Target, the mRNA-degrading endonuclease RelE of an Actinomycetes RelBE toxin-antitoxin system: MSESRTSGPYRVVLSSAAVRSLHKVPPRIAEALVTFAFVALADNPQRRGKRLVAEFAGLWSARRGDYRIIYEIDDEVRVVGIVRVAHRSEAYRAP

Starting antibody Fv: VH: QVQLVQSGAEVKKPGSSVKVSCKVSGGTFRYEVINWVRQAPGQGLEWMGRIVLSSGTANYAQKFQGRVTITADESTSTAYMELSSLRSEDTAVYYCARGDERGSFGIWGQGTMVTVSS VL: DIQMTQSPSSLSASVGDRVTITCQASQDMSFSYNWYQHKPGKAPNLLISDVSTLQTGVPSRFSGSGSGTHFTFTISSLQPEDIATYYCQHTRLSPYTTFGQGTKLEIK

A model of the two together, with the target as the first chain:
Amino acid sequence: MSESRTSGPYRVVLSSAAVRSLHKVPPRIAEALVTFAFVALADNPQRRGKRLVAEFAGLWSARRGDYRIIYEIDDEVRVVGIVRVAHRSEAYRAP
Amino acid sequence: QVQLVQSGAEVKKPGSSVKVSCKVSGGTFRYEVINWVRQAPGQGLEWMGRIVLSSGTANYAQKFQGRVTITADESTSTAYMELSSLRSEDTAVYYCARGDERGSFGIWGQGTMVTVSS
Amino acid sequence: DIQMTQSPSSLSASVGDRVTITCQASQDMSFSYNWYQHKPGKAPNLLISDVSTLQTGVPSRFSGSGSGTHFTFTISSLQPEDIATYYCQHTRLSPYTTFGQGTKLEIK
């Protein structure tokens, strides 16, 4: 195992929209989504989700049960930005 | 504290190129993300592109793809924006700005006036 | 691509008035939404980040709110030094951003 973590996990940042959307989710689920973001997405955001296409190009989606985490990745500075969380029925709704 | 200082005003002829510099001081250069934004007279702010100083990787707005080149020189802590094939509508004030991890531009250079005239 | 539509394009108000500027995003997919003040001869100045976070040193008469695709910037009591053009901005960590077209604010 490599002892160095200098190119290790991504830093995870929540948008204000992500924070607000987490407040709309049941507390136990919100805790699980946050843990997933700060552990699993931080470790390997490309493996844990899939690229979105079309008008959502540049964004990623990861699945946790009936919920989706919408995020983006800046590989150059190793940051994962959580854009929002949503129930799967609402994750991609156009305005 | 981080400061961005830009090169001085330029007067250019149509068809030529301009290269504006943006010197970064007071920060850790390789963690900075420098953005370029312009404002033509009577127009709004227009994002042109960015560079991540640690890698030298640049990204451009579609409108400027092919005409703009953004580079950096770590040894001098300086970012550069070069705009080619200048036209009169490229007359503008050009700003560099530091983007934070959330994409907010909290620190700006003083601006560089570029005038394109015959 | 996310477009930012800002309104009104210009506004004239008296000292002490409450001023409201709105910005609408074409999609609810941006990471951050910010507000800038831009005075002639000066660099743009970030006033509000992440919808509502007031930047250090910015007077408390400035505020932001909104969610989804609709965002509002307010000056609670207009001062003479607030004459400027105001811009909203959306950002993505992937590398592009767009400004609204601006609102020129003048004093009657």

The site is mostly on RelE's strands, which offer nonpolar side chains (V13, V79, I82) among charged ones (R11, E72, D74, R84), with the F56 to L59 loop alongside. I prefix antibody residues with HC (heavy chain) or LC (light chain), numbered sequentially along each, and leave target residues bare. All structures and binding outcomes here are computed, with no experiment behind them. Each mutant is compared with the parent sequence, meaning the best design so far.

Following LC F31E, the binder is predicted to bind far less tightly. In the parent sequence this CDR-L1 phenylalanine rests against V13, L14, S15, G81 and I82, whereas the mutant yields no reliable bound structure. Glutamate probably pays too much to shed its water on this largely nonpolar patch.

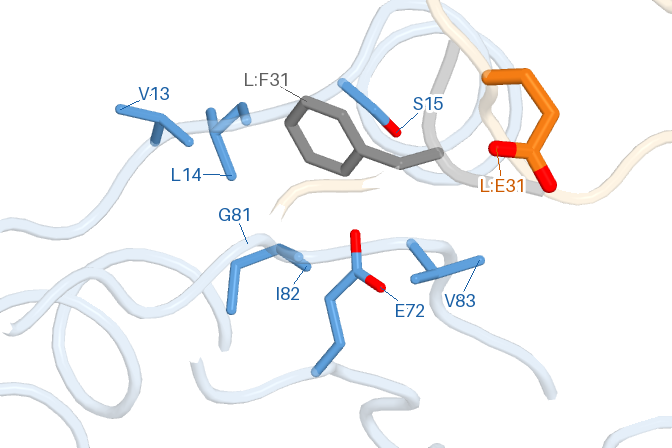
LC F31E beside V13, L14, G81 and I82, with the old side chain gray, the new one orange and target residues blue. Here and below, any dashes link polar atoms that lie close in one sampled model; some don't hold up in repeat predictions, and the text doesn't count them.

If LC R92A is tested, it is expected to come out far behind the parent sequence. This CDR-L3 arginine forms a salt bridge with E72, hydrogen bonds to the A57 backbone and lies against L59. Alanine has neither the charge nor the reach for that, which may be why no convincing complex emerges.

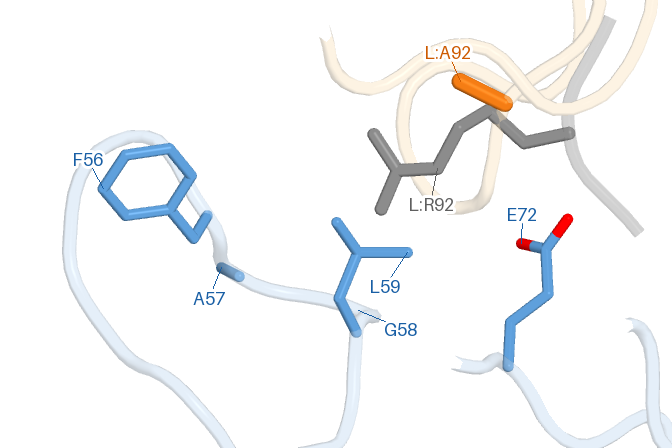
LC R92A overlaid on the parent's pose, near A57, L59 and E72.

Now, when it comes to LC D50S, predicted binding gets worse. The aspartate, in CDR-L2, sits against S16, and the serine mutant cannot be docked with confidence. A shorter, neutral side chain may meet S16 less well, though so modest a contact is a thin explanation.

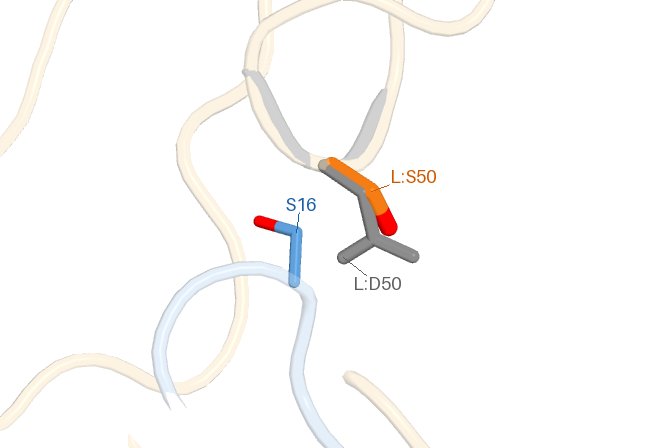
LC D50S overlaid on the parent's pose, next to S16.

For HC R102Q, computed binding is much lower. The CDR-H3 arginine leans on V13 and hydrogen bonds to the L14 backbone, and the mutant has no dependable pose. Glutamine can donate hydrogen bonds too, so I suspect arginine's length or charge matters.

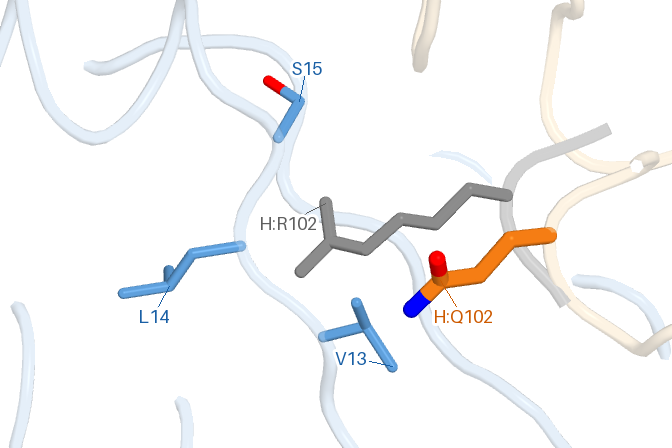
HC R102Q near V13, L14 and S15.

Following LC S94R, the binder should bind about as tightly as the parent sequence. The CDR-L3 serine hydrogen bonds to E72 through both backbone and side chain. Arginine keeps the backbone bond and settles against D74 without forming a salt bridge, while LC L93 picks up V79. The trade looks even, and the serine stays.

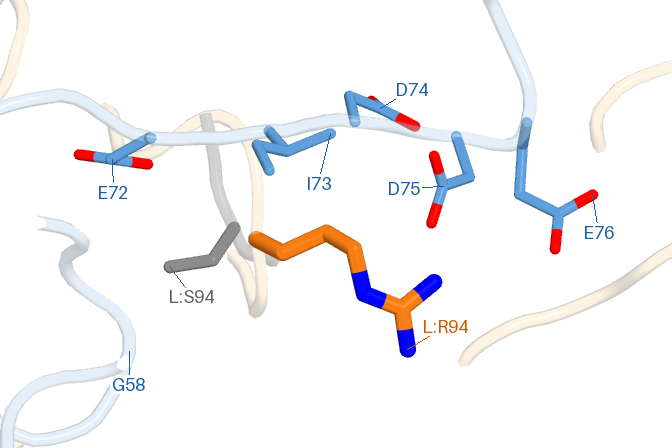
LC S94R near E72, I73 and D74.

If LC D28T is tested, it is predicted to come out ahead, so it is carried forward. The CDR-L1 aspartate hydrogen bonds to R84 through its backbone, while threonine instead touches the target's P95. LC M29 also gains I70, and LC L93 stops packing against E72. A small, neutral side chain with a methyl group plausibly suits the proline ring better than a carboxylate does.

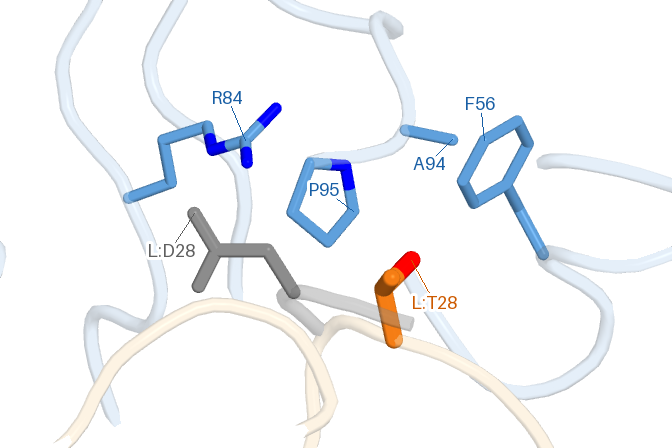
LC D28T near R84 and the target's P95.

Now, when it comes to LC R92N, modelled binding gets far worse. Arginine lies along E72 and pairs with its charge, but asparagine leaves no trustworthy complex. Taken with alanine, this suggests that polarity alone cannot replace a long, positive side chain.

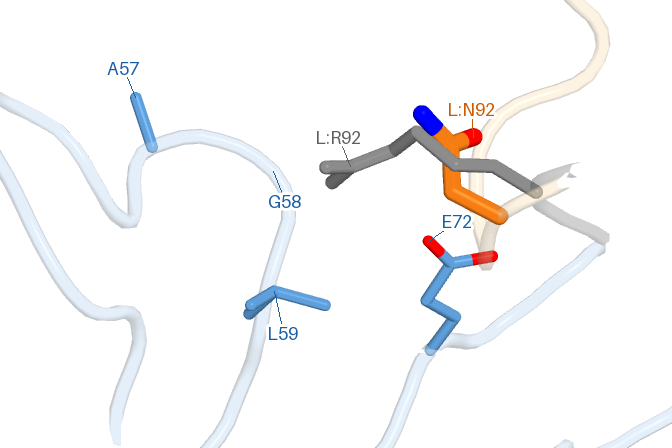
LC R92N overlaid on the parent's pose, near G58, L59 and E72.

For HC Y31R, predicted binding is higher, and the substitution joins LC D28T in the parent sequence. Neither tyrosine nor arginine holds a steady target contact from this CDR-H1 position, so the contacts do not explain the gain.

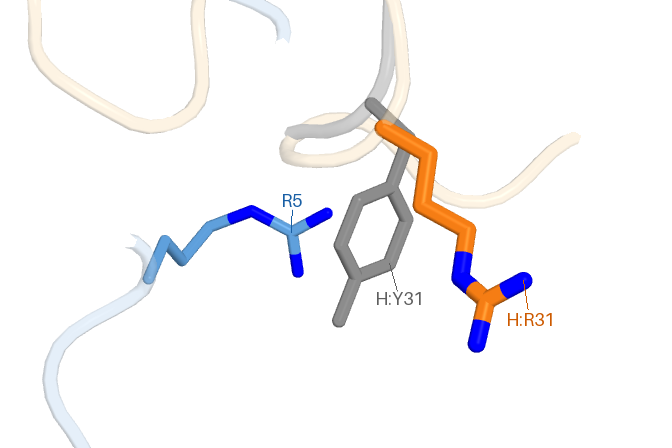
HC Y31R with the target's R5.

Following LC F31V, the binder is expected to bind far less tightly. The ring now covers V83 as well as V13, L14, S15, G81 and I82, and the valine mutant finds no credible pose. Valine is hydrophobic, but probably too short to span that surface.

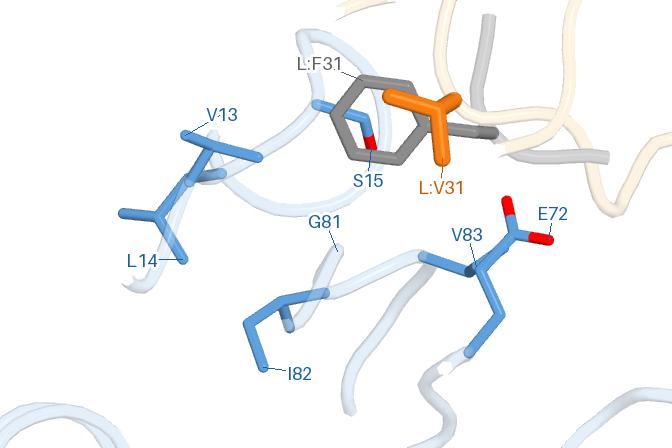
LC F31V near V13, G81, I82 and V83.

If LC M29F is tested, it should come out behind the parent sequence. This CDR-L1 methionine nestles among F56, L59, I70, V83 and R84. Phenylalanine keeps all but V83, yet LC F31 loses I82 and LC S94 loses its backbone bond to E72, although HC R102 gains V13. My reading is that a rigid ring displaces the light chain where flexible methionine adapts.

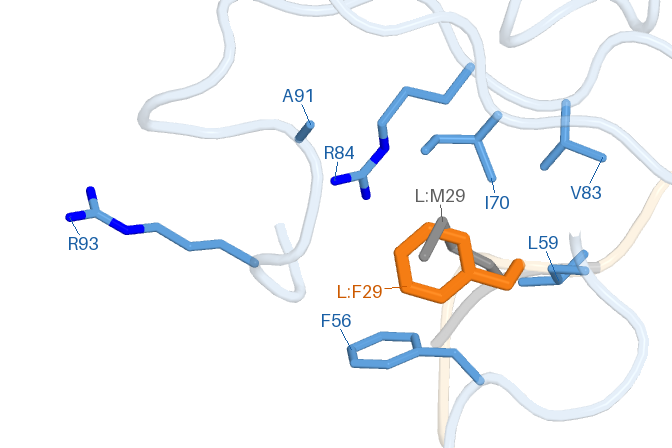
LC M29F among F56, L59, I70, V83 and R84.

Now, when it comes to LC F31W, computed binding gets much worse. Tryptophan still reaches V13, S15, G81, I82 and V83 but misses L14. LC T28 also leaves the target's P95, while HC R102 gains V13. The larger ring may fit awkwardly, though these small changes hardly account for such a drop.

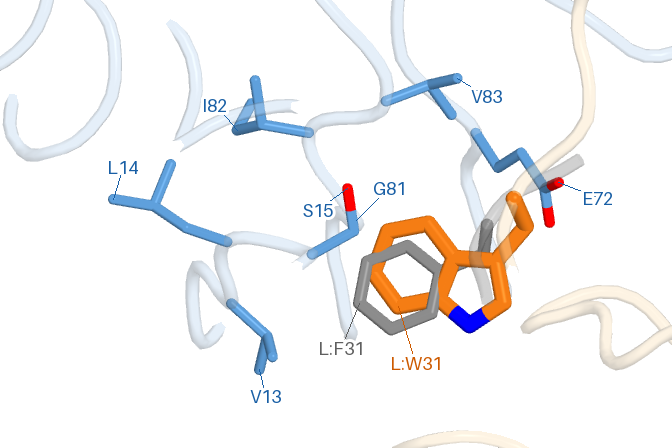
LC F31W near V13, L14, I82 and V83.

For LC F31L, predicted binding is about steady. Leucine keeps V13, S15 and G81 but gives up L14, I82 and V83. Meanwhile LC Q27 and LC M29 reach the target's P95 and LC R92 meets L59, which may compensate for the smaller footprint. With no clear gain, phenylalanine stays.

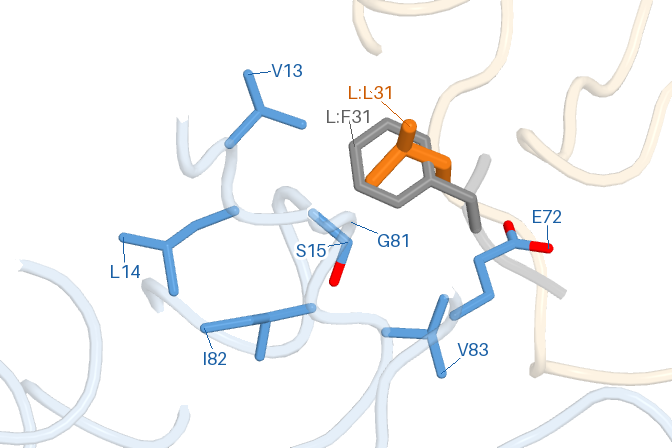
LC F31L near V13, S15, G81 and I82.

Following LC P95I, the binder is predicted to bind more tightly, and this becomes the parent sequence. The CDR-L3 proline only grazes D74, whereas isoleucine sits against it. Next door, LC S94 trades its backbone bond to E72 for a hydrogen bond to D74. Since aspartate is no natural partner for isoleucine, the benefit may come partly from freeing the loop of proline's constraint.

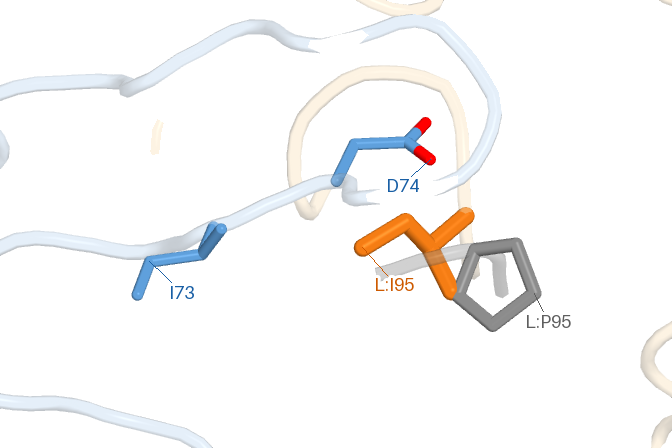
LC P95I beside I73 and D74.

If LC F31T is tested, it is expected to come out far behind. Phenylalanine still covers V13, L14, S15, G81 and I82, and threonine gives no well-defined complex. It is about as short as valine and adds a hydroxyl, both likely handicaps on this patch.

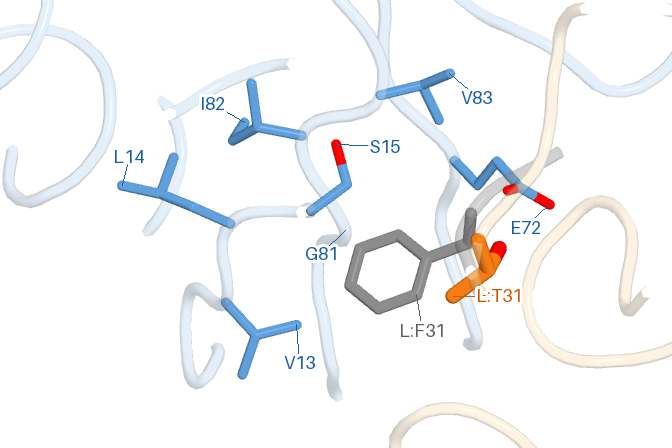
LC F31T overlaid on the parent's pose, near V13, L14, G81 and I82.

Now, when it comes to LC L93F, modelled binding gets far worse. The CDR-L3 leucine fits against E72, V79 and G81. Phenylalanine keeps these and adds D74, V80 and a backbone hydrogen bond to E72. Elsewhere HC R102 gains V13 and LC T28 gains A94, while HC V52 loses E76. Crowding is possible, but the contacts do not explain the loss, and touching more of the target is evidently no guarantee.

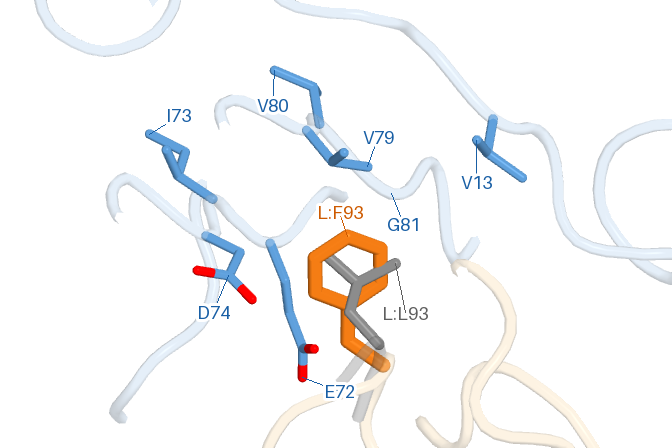
LC L93F near E72, D74, V79, V80 and G81.

For HC E101Y, computed binding is roughly steady, so the glutamate is kept. From CDR-H3 it forms a salt bridge with R11 and touches V13. Tyrosine instead lies against R11 and V79, and LC M29 gains V83. Aromatic packing seems able to stand in for the charge pair.

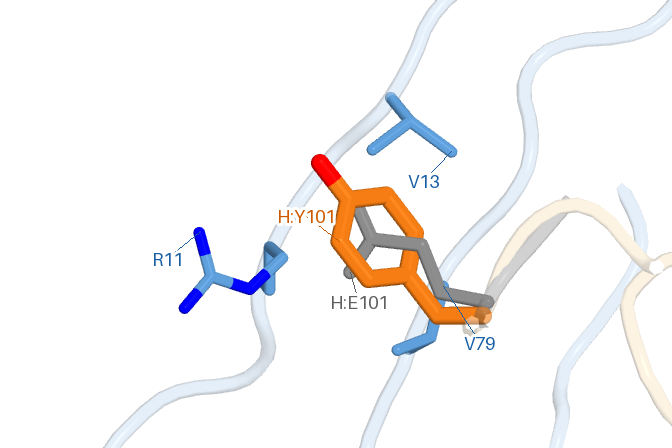
HC E101Y near R11, V13 and V79.

Following LC F31L, now in a parent sequence carrying LC P95I, the binder is predicted to bind far less tightly. Leucine again holds V13, S15 and G81 and loses L14 and I82. LC R92 gains L59 and LC L93 gains I73 and D74, but the earlier gains at the target's P95 do not recur. Perhaps leucine gets by only when its neighbors can compensate, so tolerance in one background need not transfer to another.

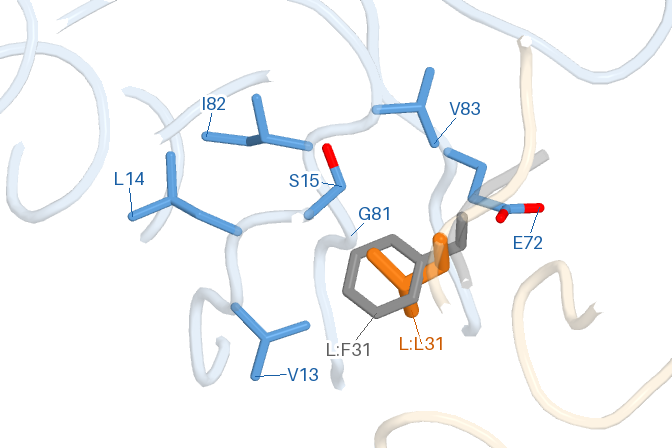
LC F31L in the LC P95I background, near V13, L14, G81 and I82.

The best design overall carries LC D28T, HC Y31R and LC P95I: VH: QVQLVQSGAEVKKPGSSVKVSCKVSGGTFRREVINWVRQAPGQGLEWMGRIVLSSGTANYAQKFQGRVTITADESTSTAYMELSSLRSEDTAVYYCARGDERGSFGIWGQGTMVTVSS VL: DIQMTQSPSSLSASVGDRVTITCQASQTMSFSYNWYQHKPGKAPNLLISDVSTLQTGVPSRFSGSGSGTHFTFTISSLQPEDIATYYCQHTRLSIYTTFGQGTKLEIK

Its predicted binding is far better than the starting design's, though the modelled interface is only moderately confident. In that model LC T28 also hydrogen bonds to R84, and HC R31 lies near the like-charged R11, which leaves its benefit unexplained.

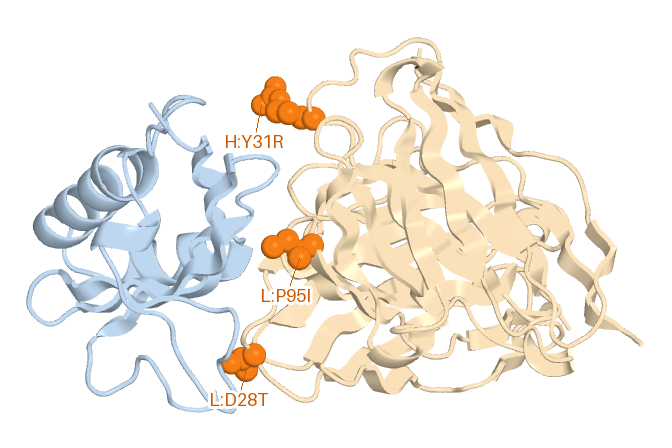
The whole final complex, with the target pale blue, the binder pale orange and side chains that differ from the start as orange spheres.

So what does RelE want? The predictions favor phenylalanine at LC 31 over the V13 to S15 and G81 to I82 patch, flexible methionine at LC 29 among F56, L59 and I70, and leucine at LC 93 against V79. Around that nonpolar core they favor arginine at LC 92 for E72, arginine at HC 102 for the L14 backbone, and aspartate at LC 50 by S16. At the edges they prefer threonine at LC 28, isoleucine at LC 95 and arginine at HC 31, while LC 94 accepts serine or arginine and HC 101 glutamate or tyrosine. HC R50 pairs with D74, and HC V52, HC S55 and HC T57 meet E76, but these were never varied.

The models argue against shortening and neutralizing LC R92 or HC R102, putting phenylalanine at LC 29 or LC 93, and replacing LC F31, where charged, small and bulkier side chains all fare poorly and even leucine is unreliable.